A binder at this site must deal with greasy and charged groups lying side by side. The target, a molybdopterin cofactor biosynthesis MoaD-related C-terminal domain-containing protein from Chloroflexota, presents helices bearing leucine, isoleucine and basic side chains, next to strands and glycine-rich loops that carry several acids. The binder is a nanobody (VHH), and residues are numbered sequentially along each chain, without an antibody numbering scheme.

Target sequence: MVLENRELRALPLWLMRDYLLELGGVEKPDGSIEGDGWQARLTQLEDFSIGSLKVGQIRLEWQAEEAANARVWPILEKKLLRAGG

Starting nanobody: QVQLVESGGGLVQAGGTLKLSCAASGSISSFYTMAWYRQAPGKQRELVASITSRDRTNYADSVKGRFTISKDNAENTLYLRMNSLKPEDTAVYYCKALEIRDDELYTYWGQGTQVTVSS

Every structure and every effect on binding described here comes from computation, not from experiment. In the starting model, the nanobody's CDR1 places Y32 against target D36, R71 and V72. CDR2 and framework residue L47 meet the side of the target that carries V26, K28 and D36, while CDR3 lies across target L23, R71, I75 and K78. Each mutant is built on the baseline, the best design so far, and is compared with it.

The mutant T33N/R56S, with changes in CDR1 and CDR2, is expected to enhance affinity. Binder T33 has no steady contact, whereas N33 just reaches target G24. Binder R56 only grazes target D36, G37 and E65, and the serine replacing it has no lasting partner. Shedding a long, poorly engaged side chain may help, as may the new amide, but this comparison cannot divide the credit. Both changes enter the baseline.

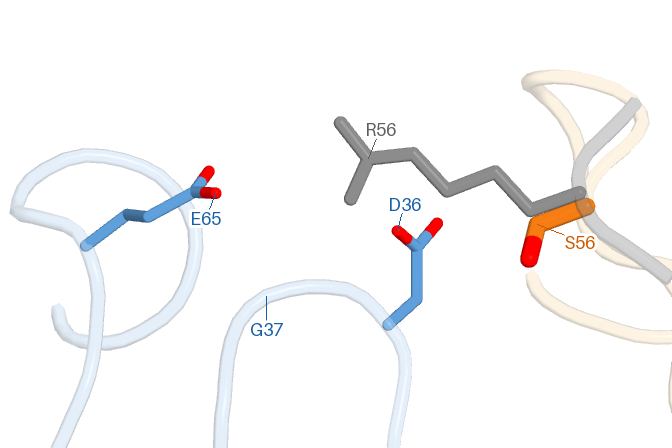
R56S near target D36, G37 and E65, with the old side chain in gray, the new one in orange and target residues in blue. The close-ups each come from a single predicted structure, whose polar contacts are dashed; the text follows the consensus of the predictions, so the two can differ.

D102G, in CDR3, is expected to leave affinity about the same. The aspartate's faint contact with target K78 disappears, and neighboring binder D103 forms a salt bridge with that lysine. A nearby acid may simply be making up for the one removed. The baseline keeps D102.

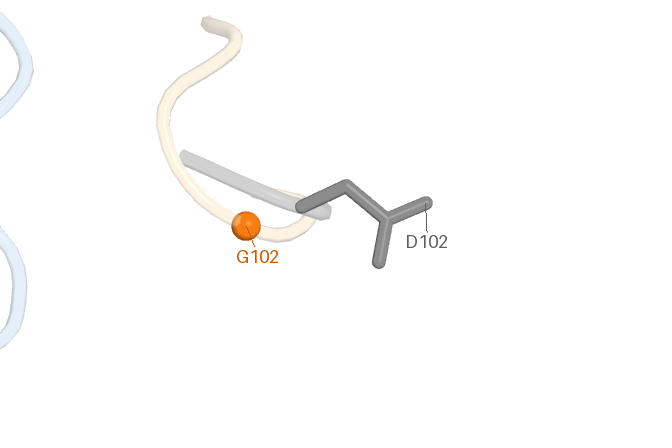
D102G, with no target residue close enough to be drawn.

N58G, in CDR2, is expected to help binding. The asparagine rests on target V26 and hydrogen bonds to K28, while glycine merely brushes V26 and E27. The wider interface also shifts: binder Y32 and N33 settle against target G24, and N33 hydrogen bonds to its backbone. Meanwhile target D36 loses its packing with binder Y32 and T52 and its salt bridge with R54. Removing the side chain plausibly lets the nanobody seat itself differently, in a way that outweighs these losses. G58 is carried forward.

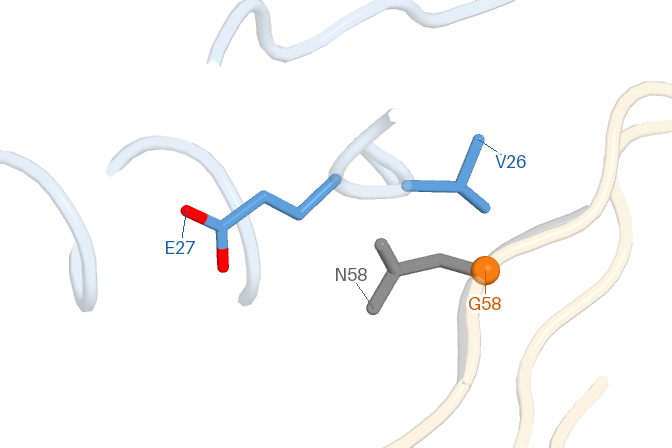
N58G beside target V26 and E27, with the old binder laid onto the new pose.

For Y32R, in CDR1, the expectation is greatly enhanced affinity. The tyrosine lies against target L23, G24, R71 and V72 and hydrogen bonds to W38. Arginine instead packs against target D36 and R71 and forms a salt bridge with D36. Binder R54 regains its own salt bridge to D36, although hydrogen bonds to that residue from binder T52 and the backbones of S53 and R54 are lost. Pairing the aspartate with positive charges appears to be worth more than the aromatic packing, even with R32 close to the like charge of target R71. R32 joins the baseline.

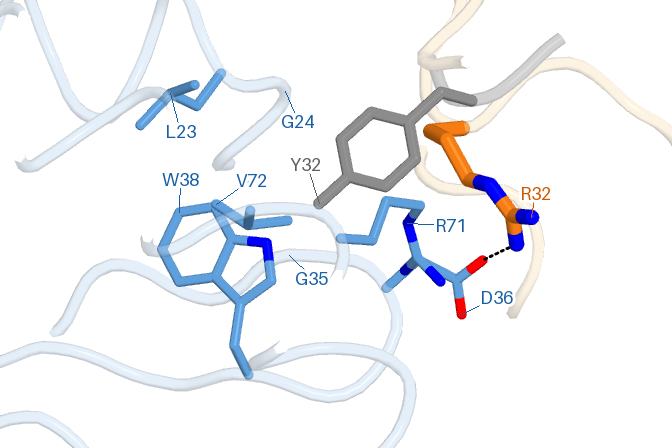
Y32R among target L23, G24, D36, W38, R71 and V72.

With E104D in CDR3, little change in affinity is expected. The glutamate forms a salt bridge with target K78, but aspartate, shorter by a methylene, only skims I75. This bridge seems to contribute little, perhaps because water competes well for charges at the edge of an interface. E104 stays.

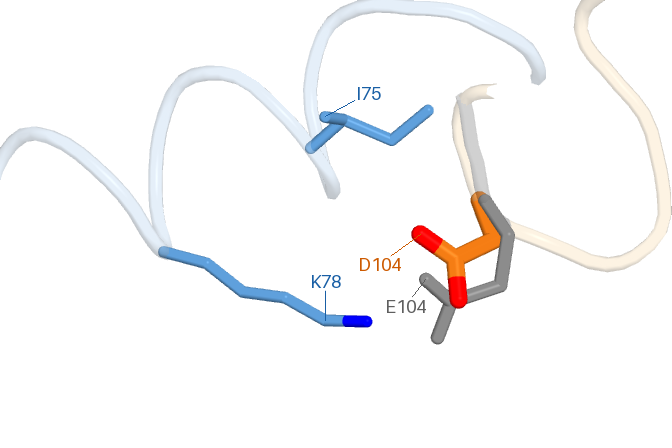
E104D near target I75 and K78.

T57A, in CDR2, is expected neither to help nor to hurt appreciably. Both threonine and alanine hydrogen bond to target K28 through the binder's backbone, so trimming the side chain leaves the contact intact. The baseline retains T57.

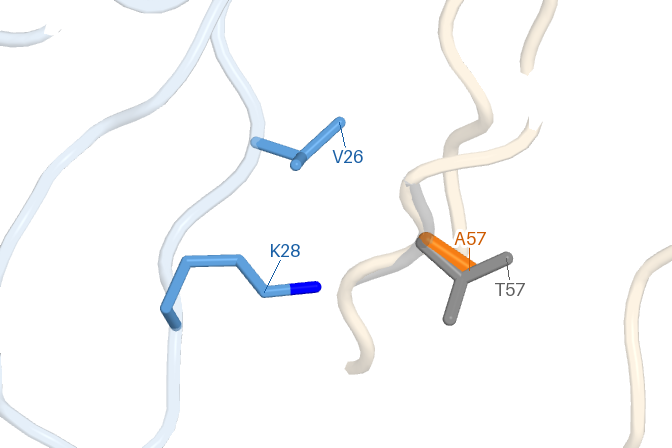
T57A beside target V26 and K28.

D102G, now made on the baseline containing G58 and R32, again has about the same predicted affinity. Here the aspartate has no steady partner, and glycine comes only fleetingly near target R71. The agreement between the two backgrounds suggests that this CDR3 side chain does little for the interface. The change is not adopted.

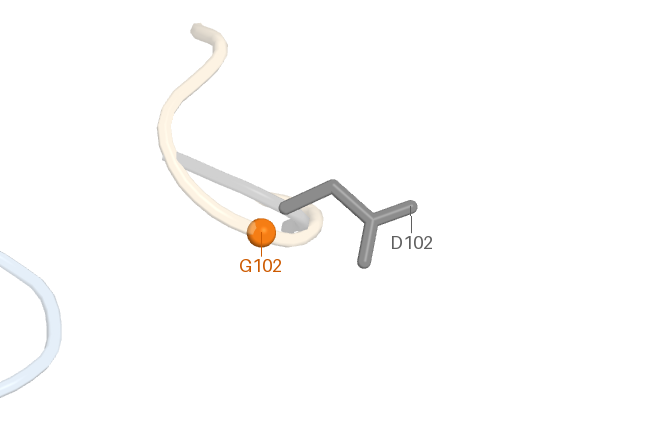
D102G in the newer baseline, with no target residue near enough to be shown.

L105D, in CDR3, is expected to reduce affinity sharply. The leucine nestles against target E22, L23 and I75, and with aspartate the complex can no longer be modelled confidently. The likely cost is twofold: hydrophobic packing is lost, and a carboxylate is brought into a greasy patch beside the negative charge of E22. L105 remains.

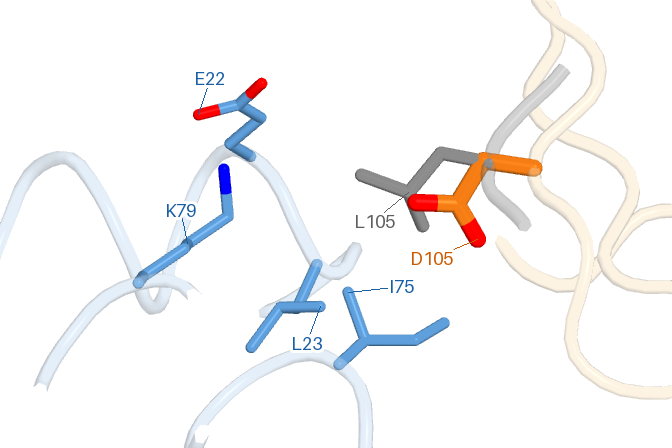
L105D near target E22, L23, I75 and K79, with the mutant laid onto the earlier design's pose.

S56R, which restores the original CDR2 residue, is expected to hurt badly. In the present baseline, serine hydrogen bonds to target K28 and E34 and packs against E34. The arginine mutant has no reliable docking, so its contacts are unknown, but crowding and repulsion from K28 are plausible causes. The starting design does accommodate R56, which suggests that the need for a small residue depends on how the loop now sits. S56 is kept.

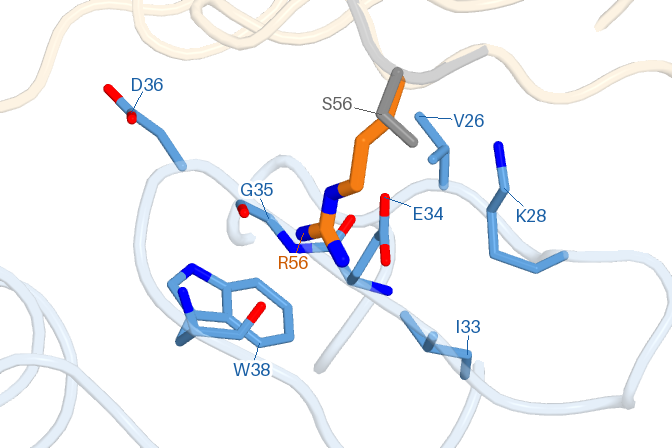
S56R near target V26, K28, E34 and D36, with the mutant laid onto the earlier design's pose.

For T52V, also in CDR2, a large reduction in affinity is expected. Threonine packs against target V26 and G35, while the valine mutant cannot be placed with confidence. The two side chains are nearly the same shape, and the baseline shows no hydrogen bond from T52 to the target, so the contacts do not explain the loss. The hydroxyl might support the loop's own conformation or suit a partly polar setting. The threonine stays.

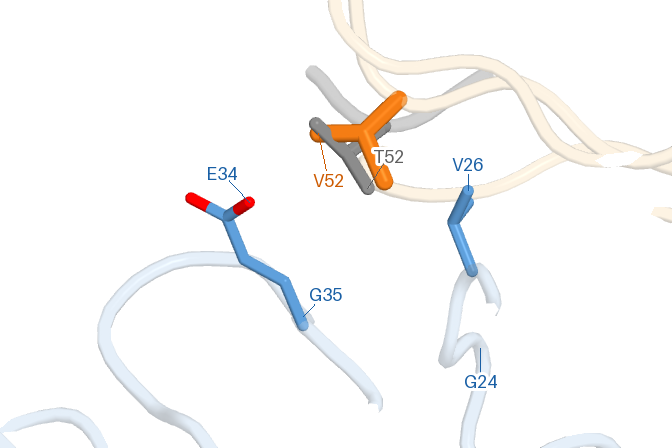
T52V beside target G24, V26, E34 and G35.

S50M, at the start of CDR2, is expected to reduce affinity greatly. Serine makes only glancing contact with target G25 and V26, and methionine leaves the binding arrangement uncertain. A light contact need not mean a cavity waiting to be filled: there may be too little room here for a long side chain. The baseline keeps S50.

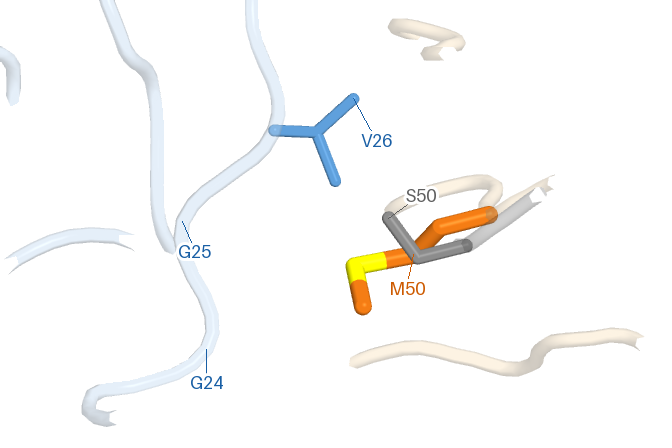
S50M beside target G24, G25 and V26.

The mutant S29D/D103G, spanning CDR1 and CDR3, is expected to bind about as well as the baseline. Neither serine nor aspartate at binder position 29 engages the target steadily. Binder D103 hydrogen bonds through its backbone to target K78, whereas G103 only brushes I75 and K78. Both positions look tolerant, although opposing effects could cancel in a double mutant. Neither change is retained.

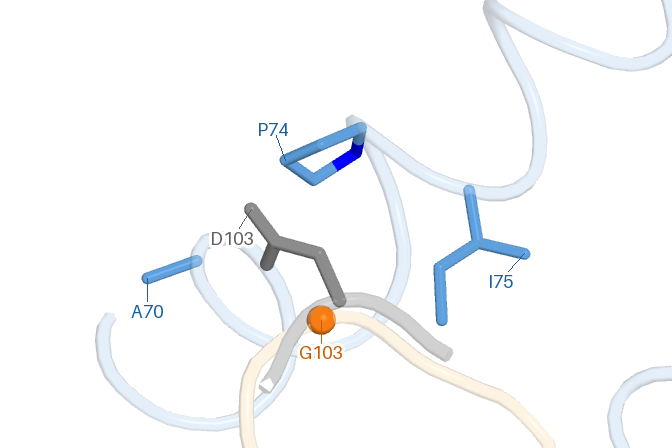
D103G near target A70, P74 and I75.

L98F, in CDR3, is expected to hurt considerably. Leucine packs on target L23; phenylalanine extends this contact to E22 and G24, and binder I100 gains packing against target I75. These added contacts do not account for the outcome. The rigid ring may fit poorly or disturb the surrounding interface, a reminder that touching more of the target does not guarantee a better fit. L98 stays in place.

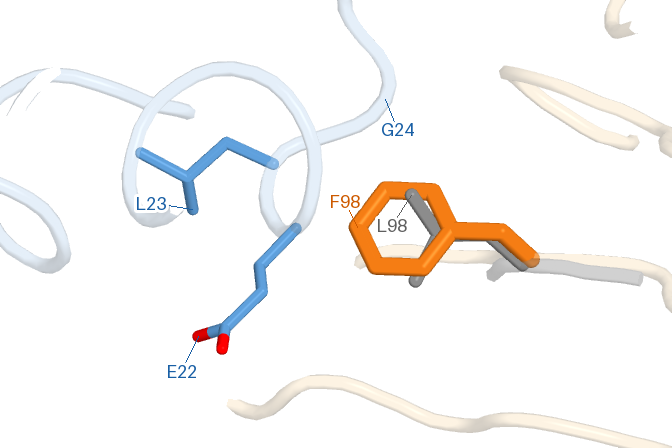
L98F against target E22, L23 and G24.

D103G alone is expected to have little effect on affinity. The binder's backbone hydrogen bond to target K78 is again lost, leaving a slight contact with I75. This isolates the CDR3 change and suggests that the bond is dispensable, and that S29D has little effect in the double mutant. The baseline is unchanged.

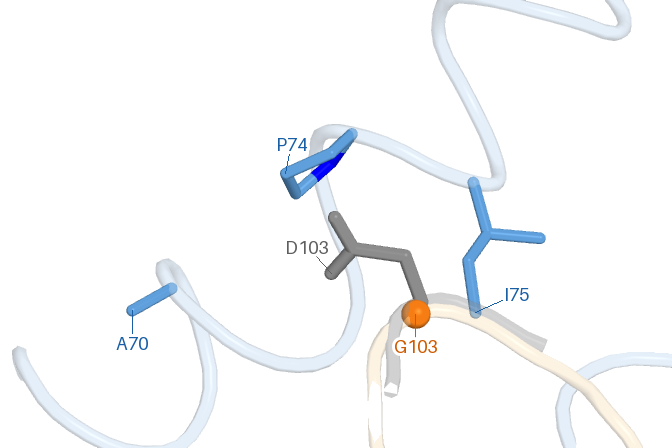
D103G as a single change, near target A70, P74 and I75.

With S56K/T57M in CDR2, affinity is expected to fall steeply. The baseline has hydrogen bonds from binder S56 to target K28 and E34, and from the T57 backbone to K28; the mutant yields no trustworthy model of the complex. Lysine is a natural suspect, since it is long and positive like the arginine tried here. Methionine is not tested alone, however, and may share the blame. Both changes are set aside.

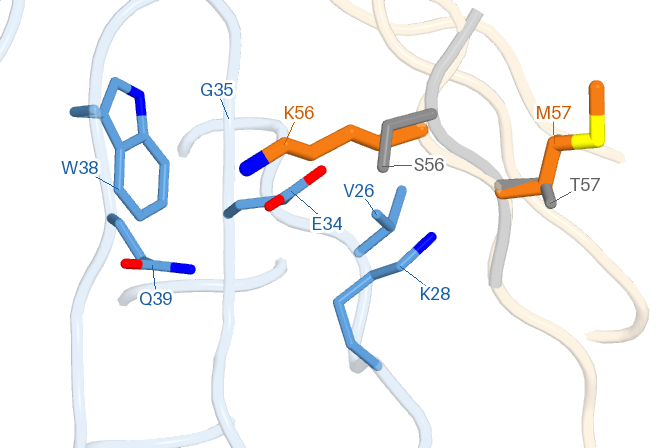
S56K/T57M near target V26, K28, E34 and W38, with the mutant laid onto the earlier design's pose.

S53D/G58A, another CDR2 pair, is expected to reduce affinity severely. Binder S53 hydrogen bonds to target D36, and G58 lies lightly against target V26 and E27. No convincing docking emerges for the mutant. Aspartate at 53 would face another carboxylate, while even a methyl group at 58 might obstruct a close approach. Either or both could be responsible, and neither is kept.

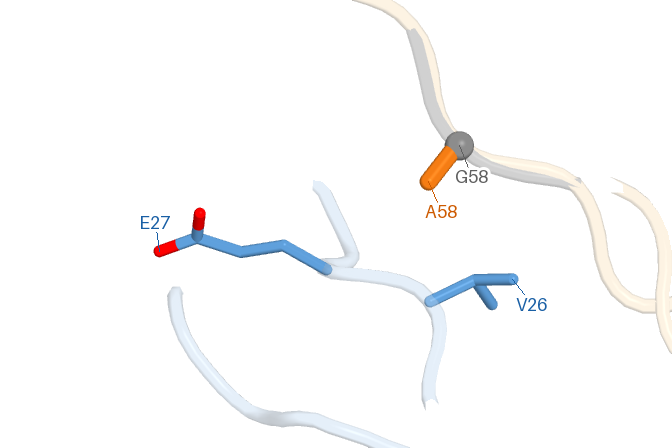
G58A beside target V26 and E27, with the mutant laid onto the earlier design's pose.

For I100W/L105W, in CDR3, a large drop in affinity is expected. Binder W100 packs on target R71, as isoleucine does. W105 retains the leucine's contact with target I75 and gains R71, but gives up E22 and L23. The bulky indoles may be unable to follow the helical surface as the aliphatic side chains do, though their separate effects are unknown. The baseline keeps I100 and L105.

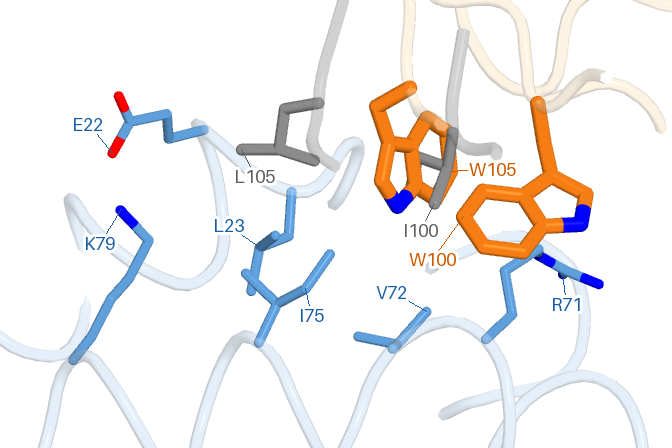
I100W/L105W among target E22, L23, R71, V72, I75 and K79.

The CDR3 change I100L is expected to reduce affinity, though less drastically than the tryptophan pair. Leucine keeps the isoleucine's packing on target R71 and adds I75, while binder R54 gains packing against target D36. The contacts alone give no reason for the decline. Since the two residues are isomers, shape may be the cause, with isoleucine's branch near the backbone better suiting the loop. I100 is retained.

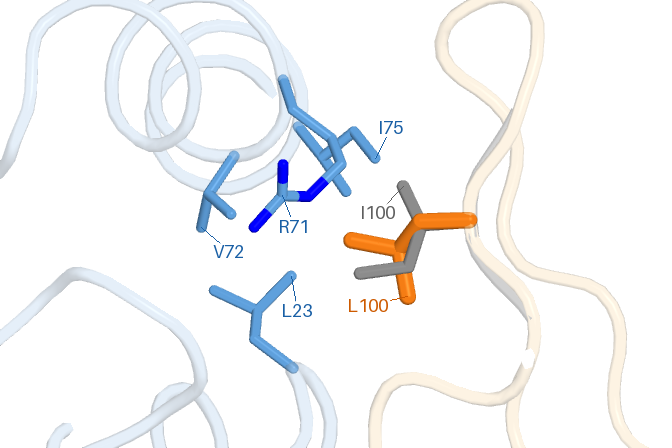
I100L near target L23, R71, V72 and I75.

G58F, in CDR2, is expected to hurt greatly. Glycine just touches target V26 and E27, and with phenylalanine the nanobody's position on the target becomes uncertain. Together with the predicted advantage of glycine over asparagine, this suggests that the favored arrangement leaves little space for a side chain here. G58 stays.

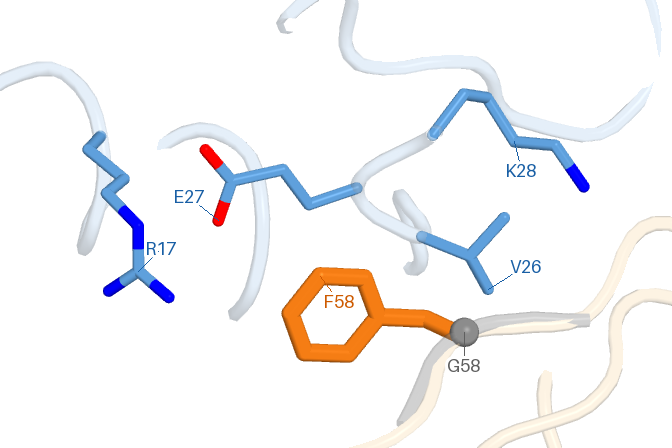
G58F near target R17, V26, E27 and K28, with the mutant laid onto the earlier design's pose.

The best design overall is Y32R/T33N/R56S/N58G. Its interface is modelled with confidence, and it is expected to have much higher affinity than the starting nanobody.

Final nanobody: QVQLVESGGGLVQAGGTLKLSCAASGSISSFRNMAWYRQAPGKQRELVASITSRDSTGYADSVKGRFTISKDNAENTLYLRMNSLKPEDTAVYYCKALEIRDDELYTYWGQGTQVTVSS

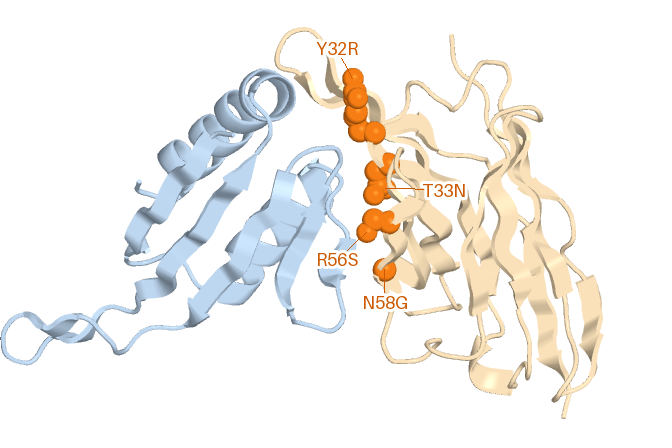
The whole final complex, with the target in pale blue, the binder in pale orange and side chains that differ from the start as orange spheres.

The predictions favor a binder that meets target D36 with positive charges and hydrogen bond donors. Binder R32 forms a salt bridge there, supported by S53 and by R54, which also pairs with target E65. Binder N33 hydrogen bonds to the backbone of target G24, although its individual contribution is not isolated.

Along the target's strands, the predictions favor small residues in CDR2: serine at 50, threonine at 52, a serine at 56 that hydrogen bonds to target K28 and E34, and glycine at 58. Against the helices they favor moderately sized aliphatic side chains in CDR3, with L98 on target L23, I100 on R71, and L105 on E22, L23 and I75. Binder positions 29 and 102 to 104 tolerate the changes tried, and 57 accepts alanine.

The changes to avoid, on these predictions, are bulk at binder positions 50 and 58, a long positive side chain at 56, an acid at 105, and large aromatic rings in place of the CDR3 aliphatic residues. An acid at 53 is also suspect. Even the conservative changes T52V and I100L are disfavored, so this target appears to require a close match in both shape and polarity.